User: What surface does this nanobody cover on its target, a bacterial Nudix hydrolase domain-containing protein?

Target: MFEYSAGGVAMREGSVLLIRTHDAKGRTVWGFPKGKLHAGETAQQAAVREVEEETGWRCRIETELPNSEYWFQRKGQRVKKTVRWFRMTPVELAGETDGEVDEVAWVPIGEALGRLTYDTDRDHLKQASGAGAADAG

Starting nanobody: EVQLVESGGGLVQPGGSLRLSCVGSGRLFRFRNVGWYRQAPGQEPEFLARITRRGRAYYADSVKGRFTISRDLAKSTVYLQMDYLKPEDTAVYYCNAERSQFDDEAWGQGTQVTVSS

Modelled complex:
Amino acid sequence: MFEYSAGGVAMREGSVLLIRTHDAKGRTVWGFPKGKLHAGETAQQAAVREVEEETGWRCRIETELPNSEYWFQRKGQRVKKTVRWFRMTPVELAGETDGEVDEVAWVPIGEALGRLTYDTDRDHLKQASGAGAADAG
Amino acid sequence: EVQLVESGGGLVQPGGSLRLSCVGSGRLFRFRNVGWYRQAPGQEPEFLARITRRGRAYYADSVKGRFTISRDLAKSTVYLQMDYLKPEDTAVYYCNAERSQFDDEAWGQGTQVTVSS
């Protein structure tokens, strides 16, 4: 069984757009907005939609980043999930957050590496920043 | 954990209407996006509509203009109003509470809708 999602790493002036959520145990999770594709959406369309829903920011895609692929179990069925990631630039703040998100923040890239909860998200940030952005700081 | 129960399905004549209900439990239900899907025998599940926490609605092209999704946060309920029903709408209808940042999601057991004369 296959599942497809898309997400975005929106960047401006040395900062990156992060969201804060909470897991089922109430623990804070900082990461990037992503979500499942709707029928008929391209991955690009889904990424832009999800970033706007989760953060309120309308963004423009600059380039595609390496995707994420992994396996998990759902109700005893094995699922292969692919998440396509895109580096983005904000166009405008088009509304309020509208998903399961506690906070939205523009965070300086150097600070963002420590704030992100998962190593996979740190990888997405490094990929979006290009070669050596964190090392250059 | 969010648990979901659908209701409101049944037999209806072509051109008729039904309103499906999805009642959610769990303290975080009011913060979840909720969608409606349907599945006919031998078919892949089809997305129909989704409503966000703040009430923004999205619809599949196949049901735009005929189906309306809404929610009542006080009753922890999401509705799917289905008008101008066709035999092709015959399916089991499921609601879903999304978790876009995580891999788990909650699904109801489904409610049968049959459109026939």

Advisor: It covers an acidic helix carrying target E53 and E54, an acidic loop from E96 to E100, and strands bearing K34, K36, Y70, F72, R74 and K81. Both chains are numbered sequentially, without antibody numbering. All structures and outcomes here are computed predictions of the interface, not measurements.

User: True or false: L28R with S100D is predicted to favor binding over the starting design.

Advisor: False; it is predicted to strongly disfavor binding. Binder L28 only grazes target E100, while binder S100 hydrogen-bonds to target E54. The variant has no reliable pose, so the contacts cannot explain the loss.

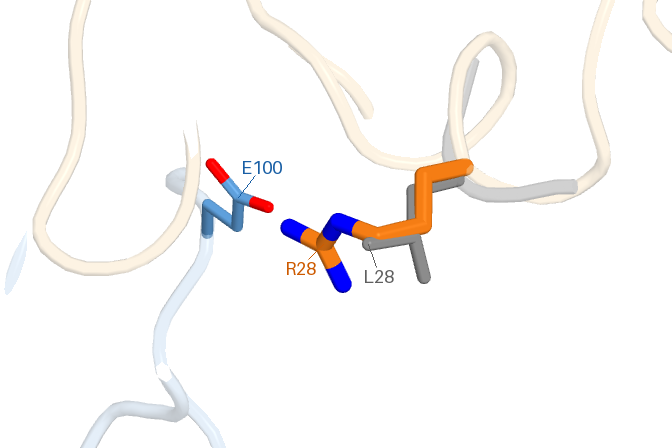
L28R near target E100, overlaid on the earlier pose, with the old side chain gray, the new one orange and target residues blue. Here and below, any dashes link polar atoms that lie close in one sampled model; some don't hold up in repeat predictions, and the text doesn't count them.

User: Does R99L with D103E retain, exceed or fall short of the baseline's predicted binding?

Advisor: It roughly retains it, so the baseline stays. Binder position 99 makes little contact either way. Binder E103 keeps the aspartate's contacts with target Y70, F72 and K81, but loses its backbone hydrogen bond to R74. The pose shifts, trading some contacts elsewhere.

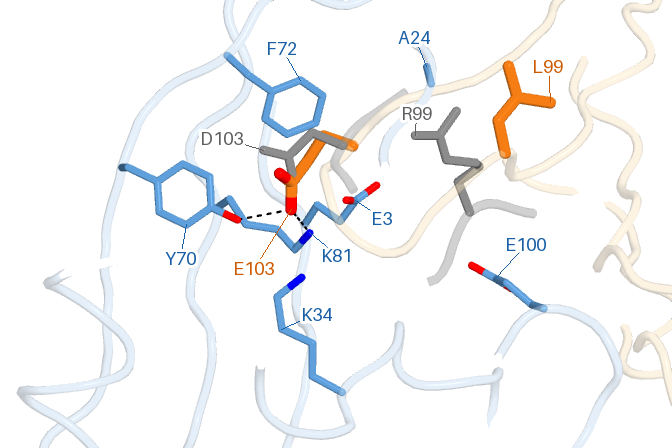
D103E and R99L with target Y70, F72, K81 and E100.

User: Is N33K with G55Y favorable or unfavorable for predicted binding?

Advisor: Favorable, and this becomes the baseline. Binder N33 in CDR1 hardly reaches the target, whereas K33 forms salt bridges with target E50, E53 and E54. Binder position 55 has no stable contact before or after. A positive charge plausibly suits this acidic cluster, though the trial does not separate the mutations.

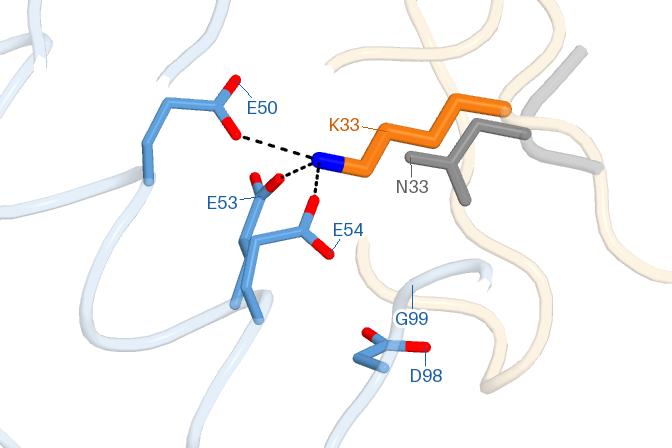
N33K with target E50, E53 and E54.

User: Does F31Y with T52L reduce predicted affinity?

Advisor: No, it raises it, and both carry forward. Binder residue 31 moves from target E100 to rest against H22. In CDR2, L52 gives up threonine's hydrogen bond to target D98 but packs against both D98 and E53. Binder R53 and Y55 gain backbone hydrogen bonds to D98, suggesting that CDR2 sits better against the acidic loop.

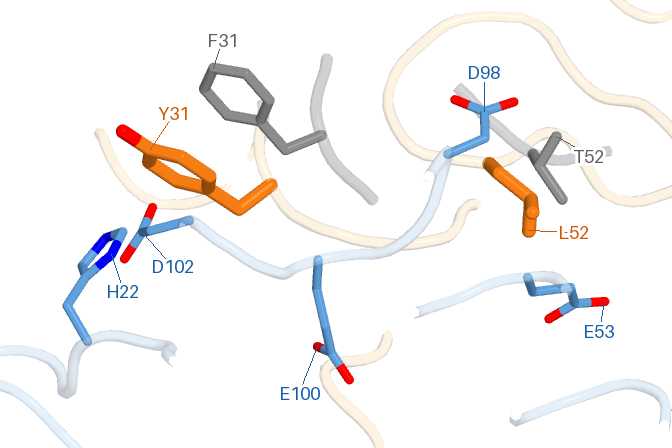
T52L and F31Y with target H22, E53, D98 and E100.

User: Is it correct that K33S with R99L outperforms the baseline in predicted binding?

Advisor: Incorrect; it underperforms badly, with no dependable pose. It removes binder K33's salt bridges to the helix. Binder R99 now also has contacts to lose: a salt bridge to target E100 and a hydrogen bond to the H22 backbone. Either loss could matter.

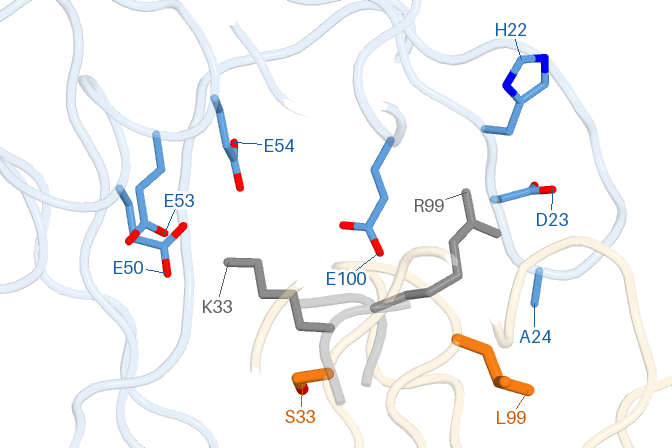
R99L and K33S with target H22, E50, E53, E54 and E100.

User: True or false: Y55L with E98G should favor binding.

Advisor: False; predicted binding is much weaker. Binder L55 loses the backbone hydrogen bond to target D98, and binder G98 cannot keep glutamate's salt bridge to target K36. Binder R53 also loses hydrogen bonds, so the disruption seems to spread.

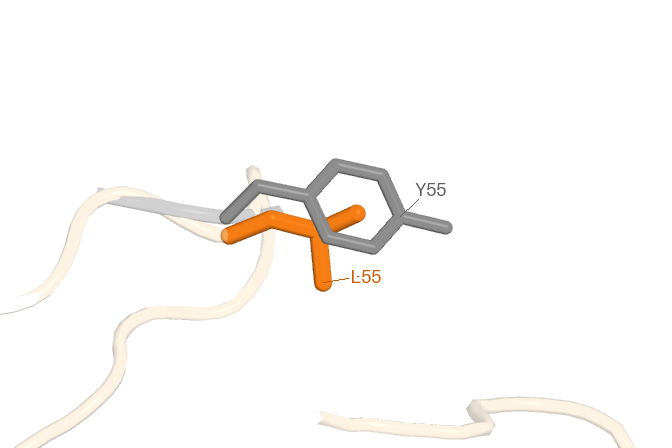
Y55L, with the old binder overlaid on the new pose and no target residue close enough to draw.

User: How does L52V with Y58K compare in predicted binding?

Advisor: It falls far short. The smaller binder V52 still touches target E53 but no longer D98. Binder K58 loses tyrosine's packing and hydrogen bond with E53, and the pose shifts. Opposite charge alone apparently does not ensure contact.

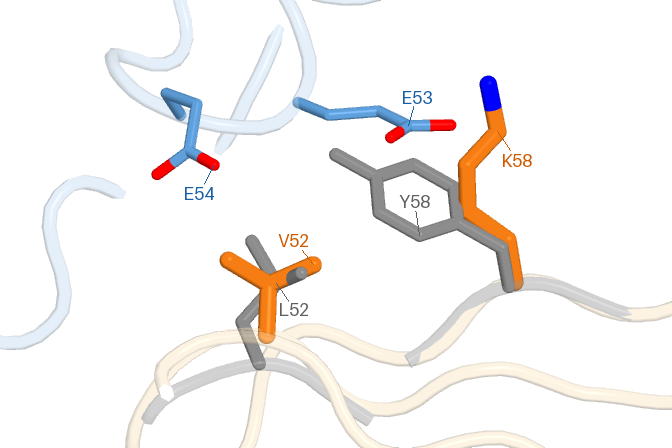
Y58K and L52V near target E53 and E54, with the old binder overlaid on the new pose.

User: Is R99K with S100L expected to be favorable?

Advisor: It is predicted to be very unfavorable. In CDR3, K99 keeps the hydrogen bond to target H22 but loses the salt bridge to target E100. Binder L100 loses serine's hydrogen bonds with target K34 and E100, perhaps because a bulky, nonpolar side chain displaces the backbone.

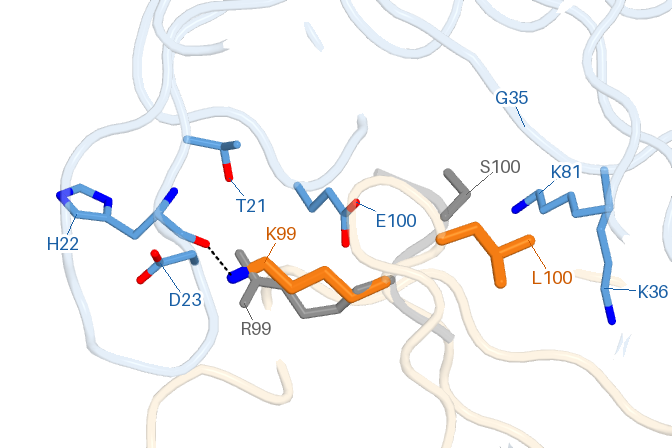
S100L and R99K with target H22, G35, K36 and E100.

User: Does R99P with D103G reduce predicted affinity?

Advisor: Yes, sharply. Binder P99 lies against target K36, giving up arginine's bonds to H22 and E100. Binder G103 loses aspartate's whole network with target Y70, F72, R74 and K81. Proline restricts a backbone and glycine loosens it, which may contribute to the shifted pose.

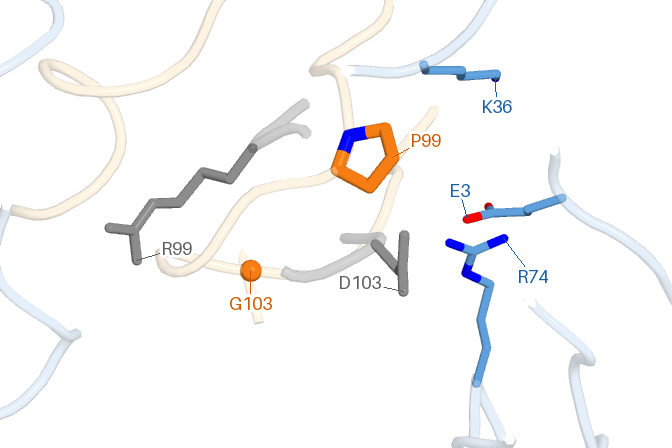
D103G and R99P with target E3, K36 and R74, the old binder overlaid on the new pose.

User: Would Y55H with R56F outperform the baseline?

Advisor: No, it is predicted to underperform by a wide margin. Binder Y55 and R56 both make backbone hydrogen bonds to target D98, and R56 also bonds to the E96 backbone. Neither replacement holds a lasting contact, and neighboring binder L52 and R53 lose contacts with D98 too.

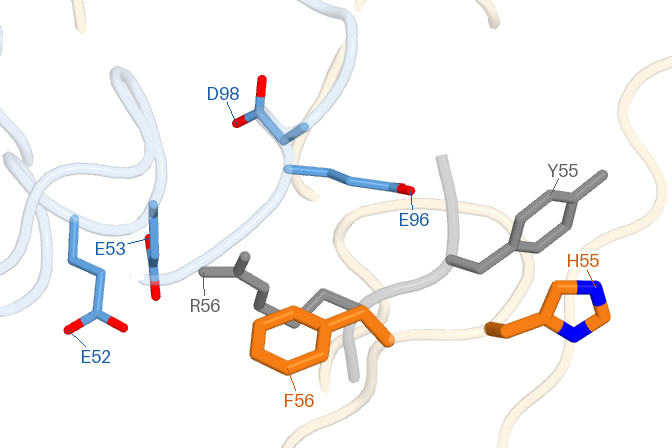
R56F and Y55H with target E52, E53, E96 and D98.

User: True or false: R54T with R99N is predicted to favor binding.

Advisor: False; it is predicted to disfavor it heavily. Binder T54 rests against target T97 and G99, without arginine's salt bridge to E96 or hydrogen bonds to T97 and D98. Binder N99 keeps the H22 bond but loses the E100 salt bridge. Both remove positive charge facing the acidic loop, a plausible cost.

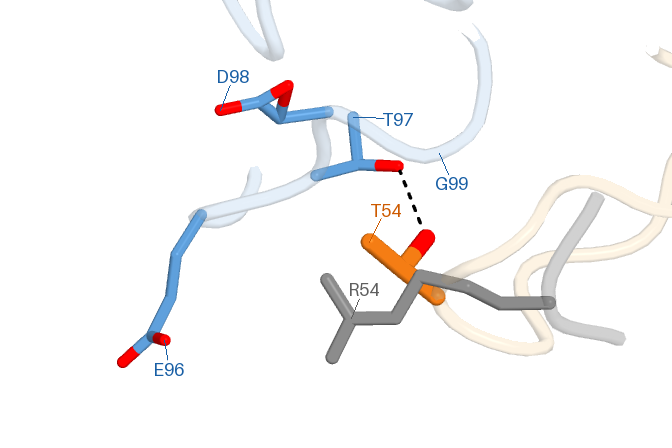
R54T with target E96, T97, D98 and G99.

User: Does L28Q retain, exceed or fall short of the baseline's predicted binding?

Advisor: It about retains it and is not kept. Binder residue 28 trades packing against target A24 for a hydrogen bond to H22, while binder R54 loses packing against D98. The exchange appears even.

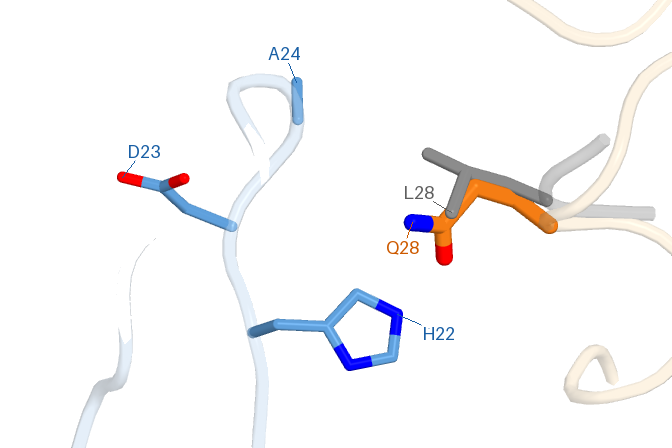
L28Q with target H22, D23 and A24.

User: Is R27K with D103E favorable or unfavorable in the predictions?

Advisor: Unfavorable. Binder K27 loses arginine's hydrogen bond to the target A24 backbone. Binder E103 still bonds to target Y70 and K81, but loses the R74 bond and packing against Y70. D103E appeared earlier in a neutral pair, so it cannot simply take the blame.

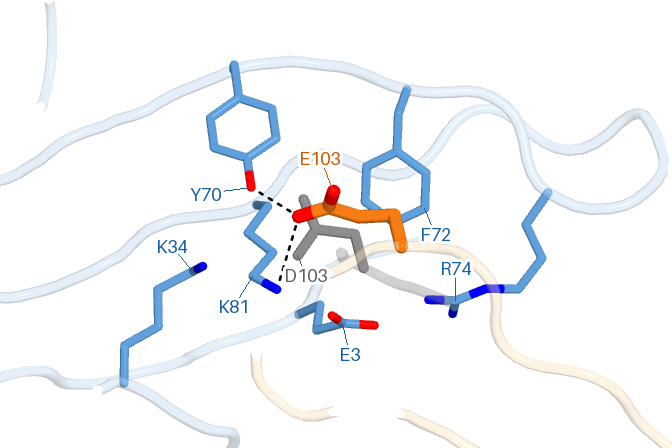
D103E with target Y70, F72, R74 and K81.

User: Does Q101R with E105D reduce predicted affinity?

Advisor: Yes, greatly, and no credible pose emerges. Binder Q101 packs against target I19 and hydrogen-bonds with K34, while binder E105 forms salt bridges with target K36 and R74. Arginine may be too large, or aspartate too short.

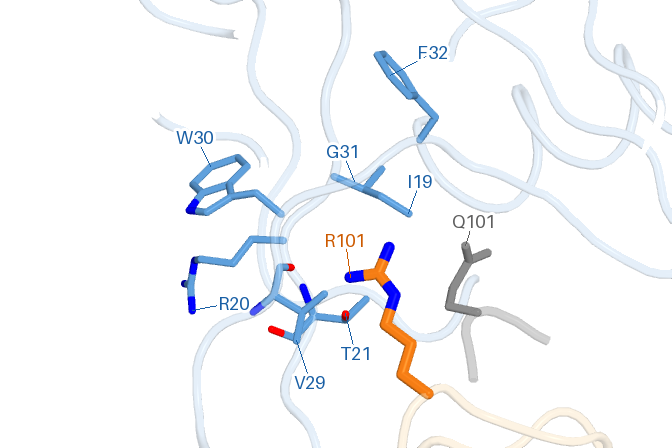
Q101R near target I19, T21, V29 and F32, overlaid on the earlier pose.

User: Is it correct that S100D alone outperforms the baseline in predicted binding?

Advisor: Correct, and it is kept. Binder D100 retains backbone hydrogen bonds to target K34 and E100, packs against G35, and hydrogen-bonds to the K36 backbone in place of K34's. Binder D103 gains a salt bridge to K34. These gains seem to outweigh the nearby like charges of target E50 and E100. The earlier loss with S100D may therefore reflect its partner L28R, or a baseline lacking later mutations such as N33K.

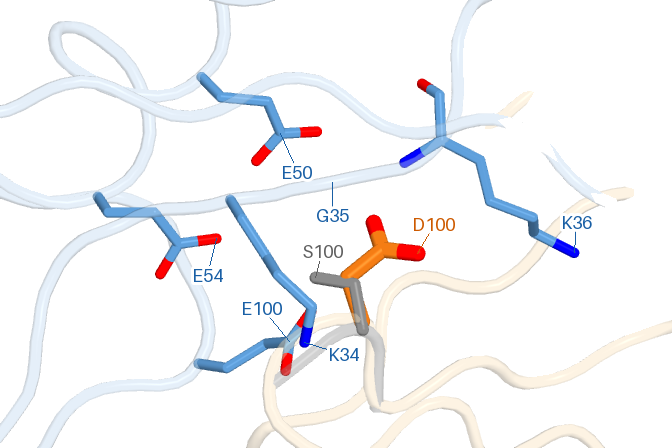
S100D with target K34, G35, K36, E50 and E100.

User: Which design is best overall, and what does this target want?

Advisor: The best carries F31Y, N33K, T52L, G55Y and S100D. It has a confidently modelled interface and is predicted to bind far better than the start.

Final nanobody: EVQLVESGGGLVQPGGSLRLSCVGSGRLFRYRKVGWYRQAPGQEPEFLARILRRYRAYYADSVKGRFTISRDLAKSTVYLQMDYLKPEDTAVYYCNAERDQFDDEAWGQGTQVTVSS

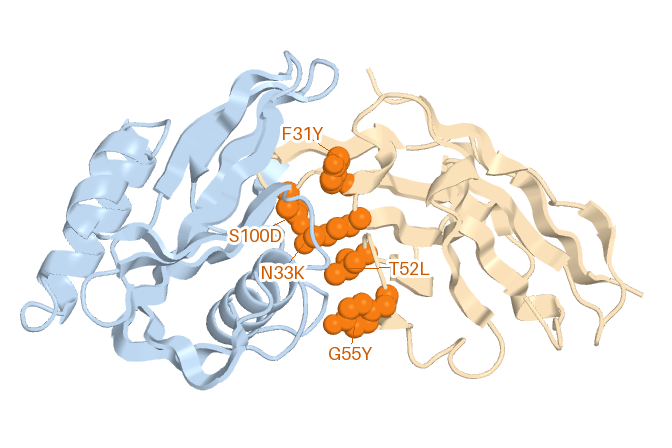
The final complex, with the target pale blue, the binder pale orange and side chains that differ from the start as orange spheres.

On the acidic side, the predictions favor binder lysine 33 against target E50, E53 and E54, and arginines 54 and 56 against E96 and E52. Binder leucine 52 and tyrosines 55 and 58 pack around target E53 and D98, while the CDR2 backbone bonds to D98.

In CDR3, they favor acidic residues at 98, 103 and 105 facing target K34, K36, R74 and K81. Binder arginine 99, aspartate 100, glutamine 101 and phenylalanine 102 supply hydrogen bonds and packing along the strands.

They disfavor stripping those charges, shrinking binder residue 52, placing leucine at 100, or disturbing CDR2's hold on the acidic loop. Most of this evidence comes from paired mutations; only the gain from S100D and the tolerance of L28Q are isolated.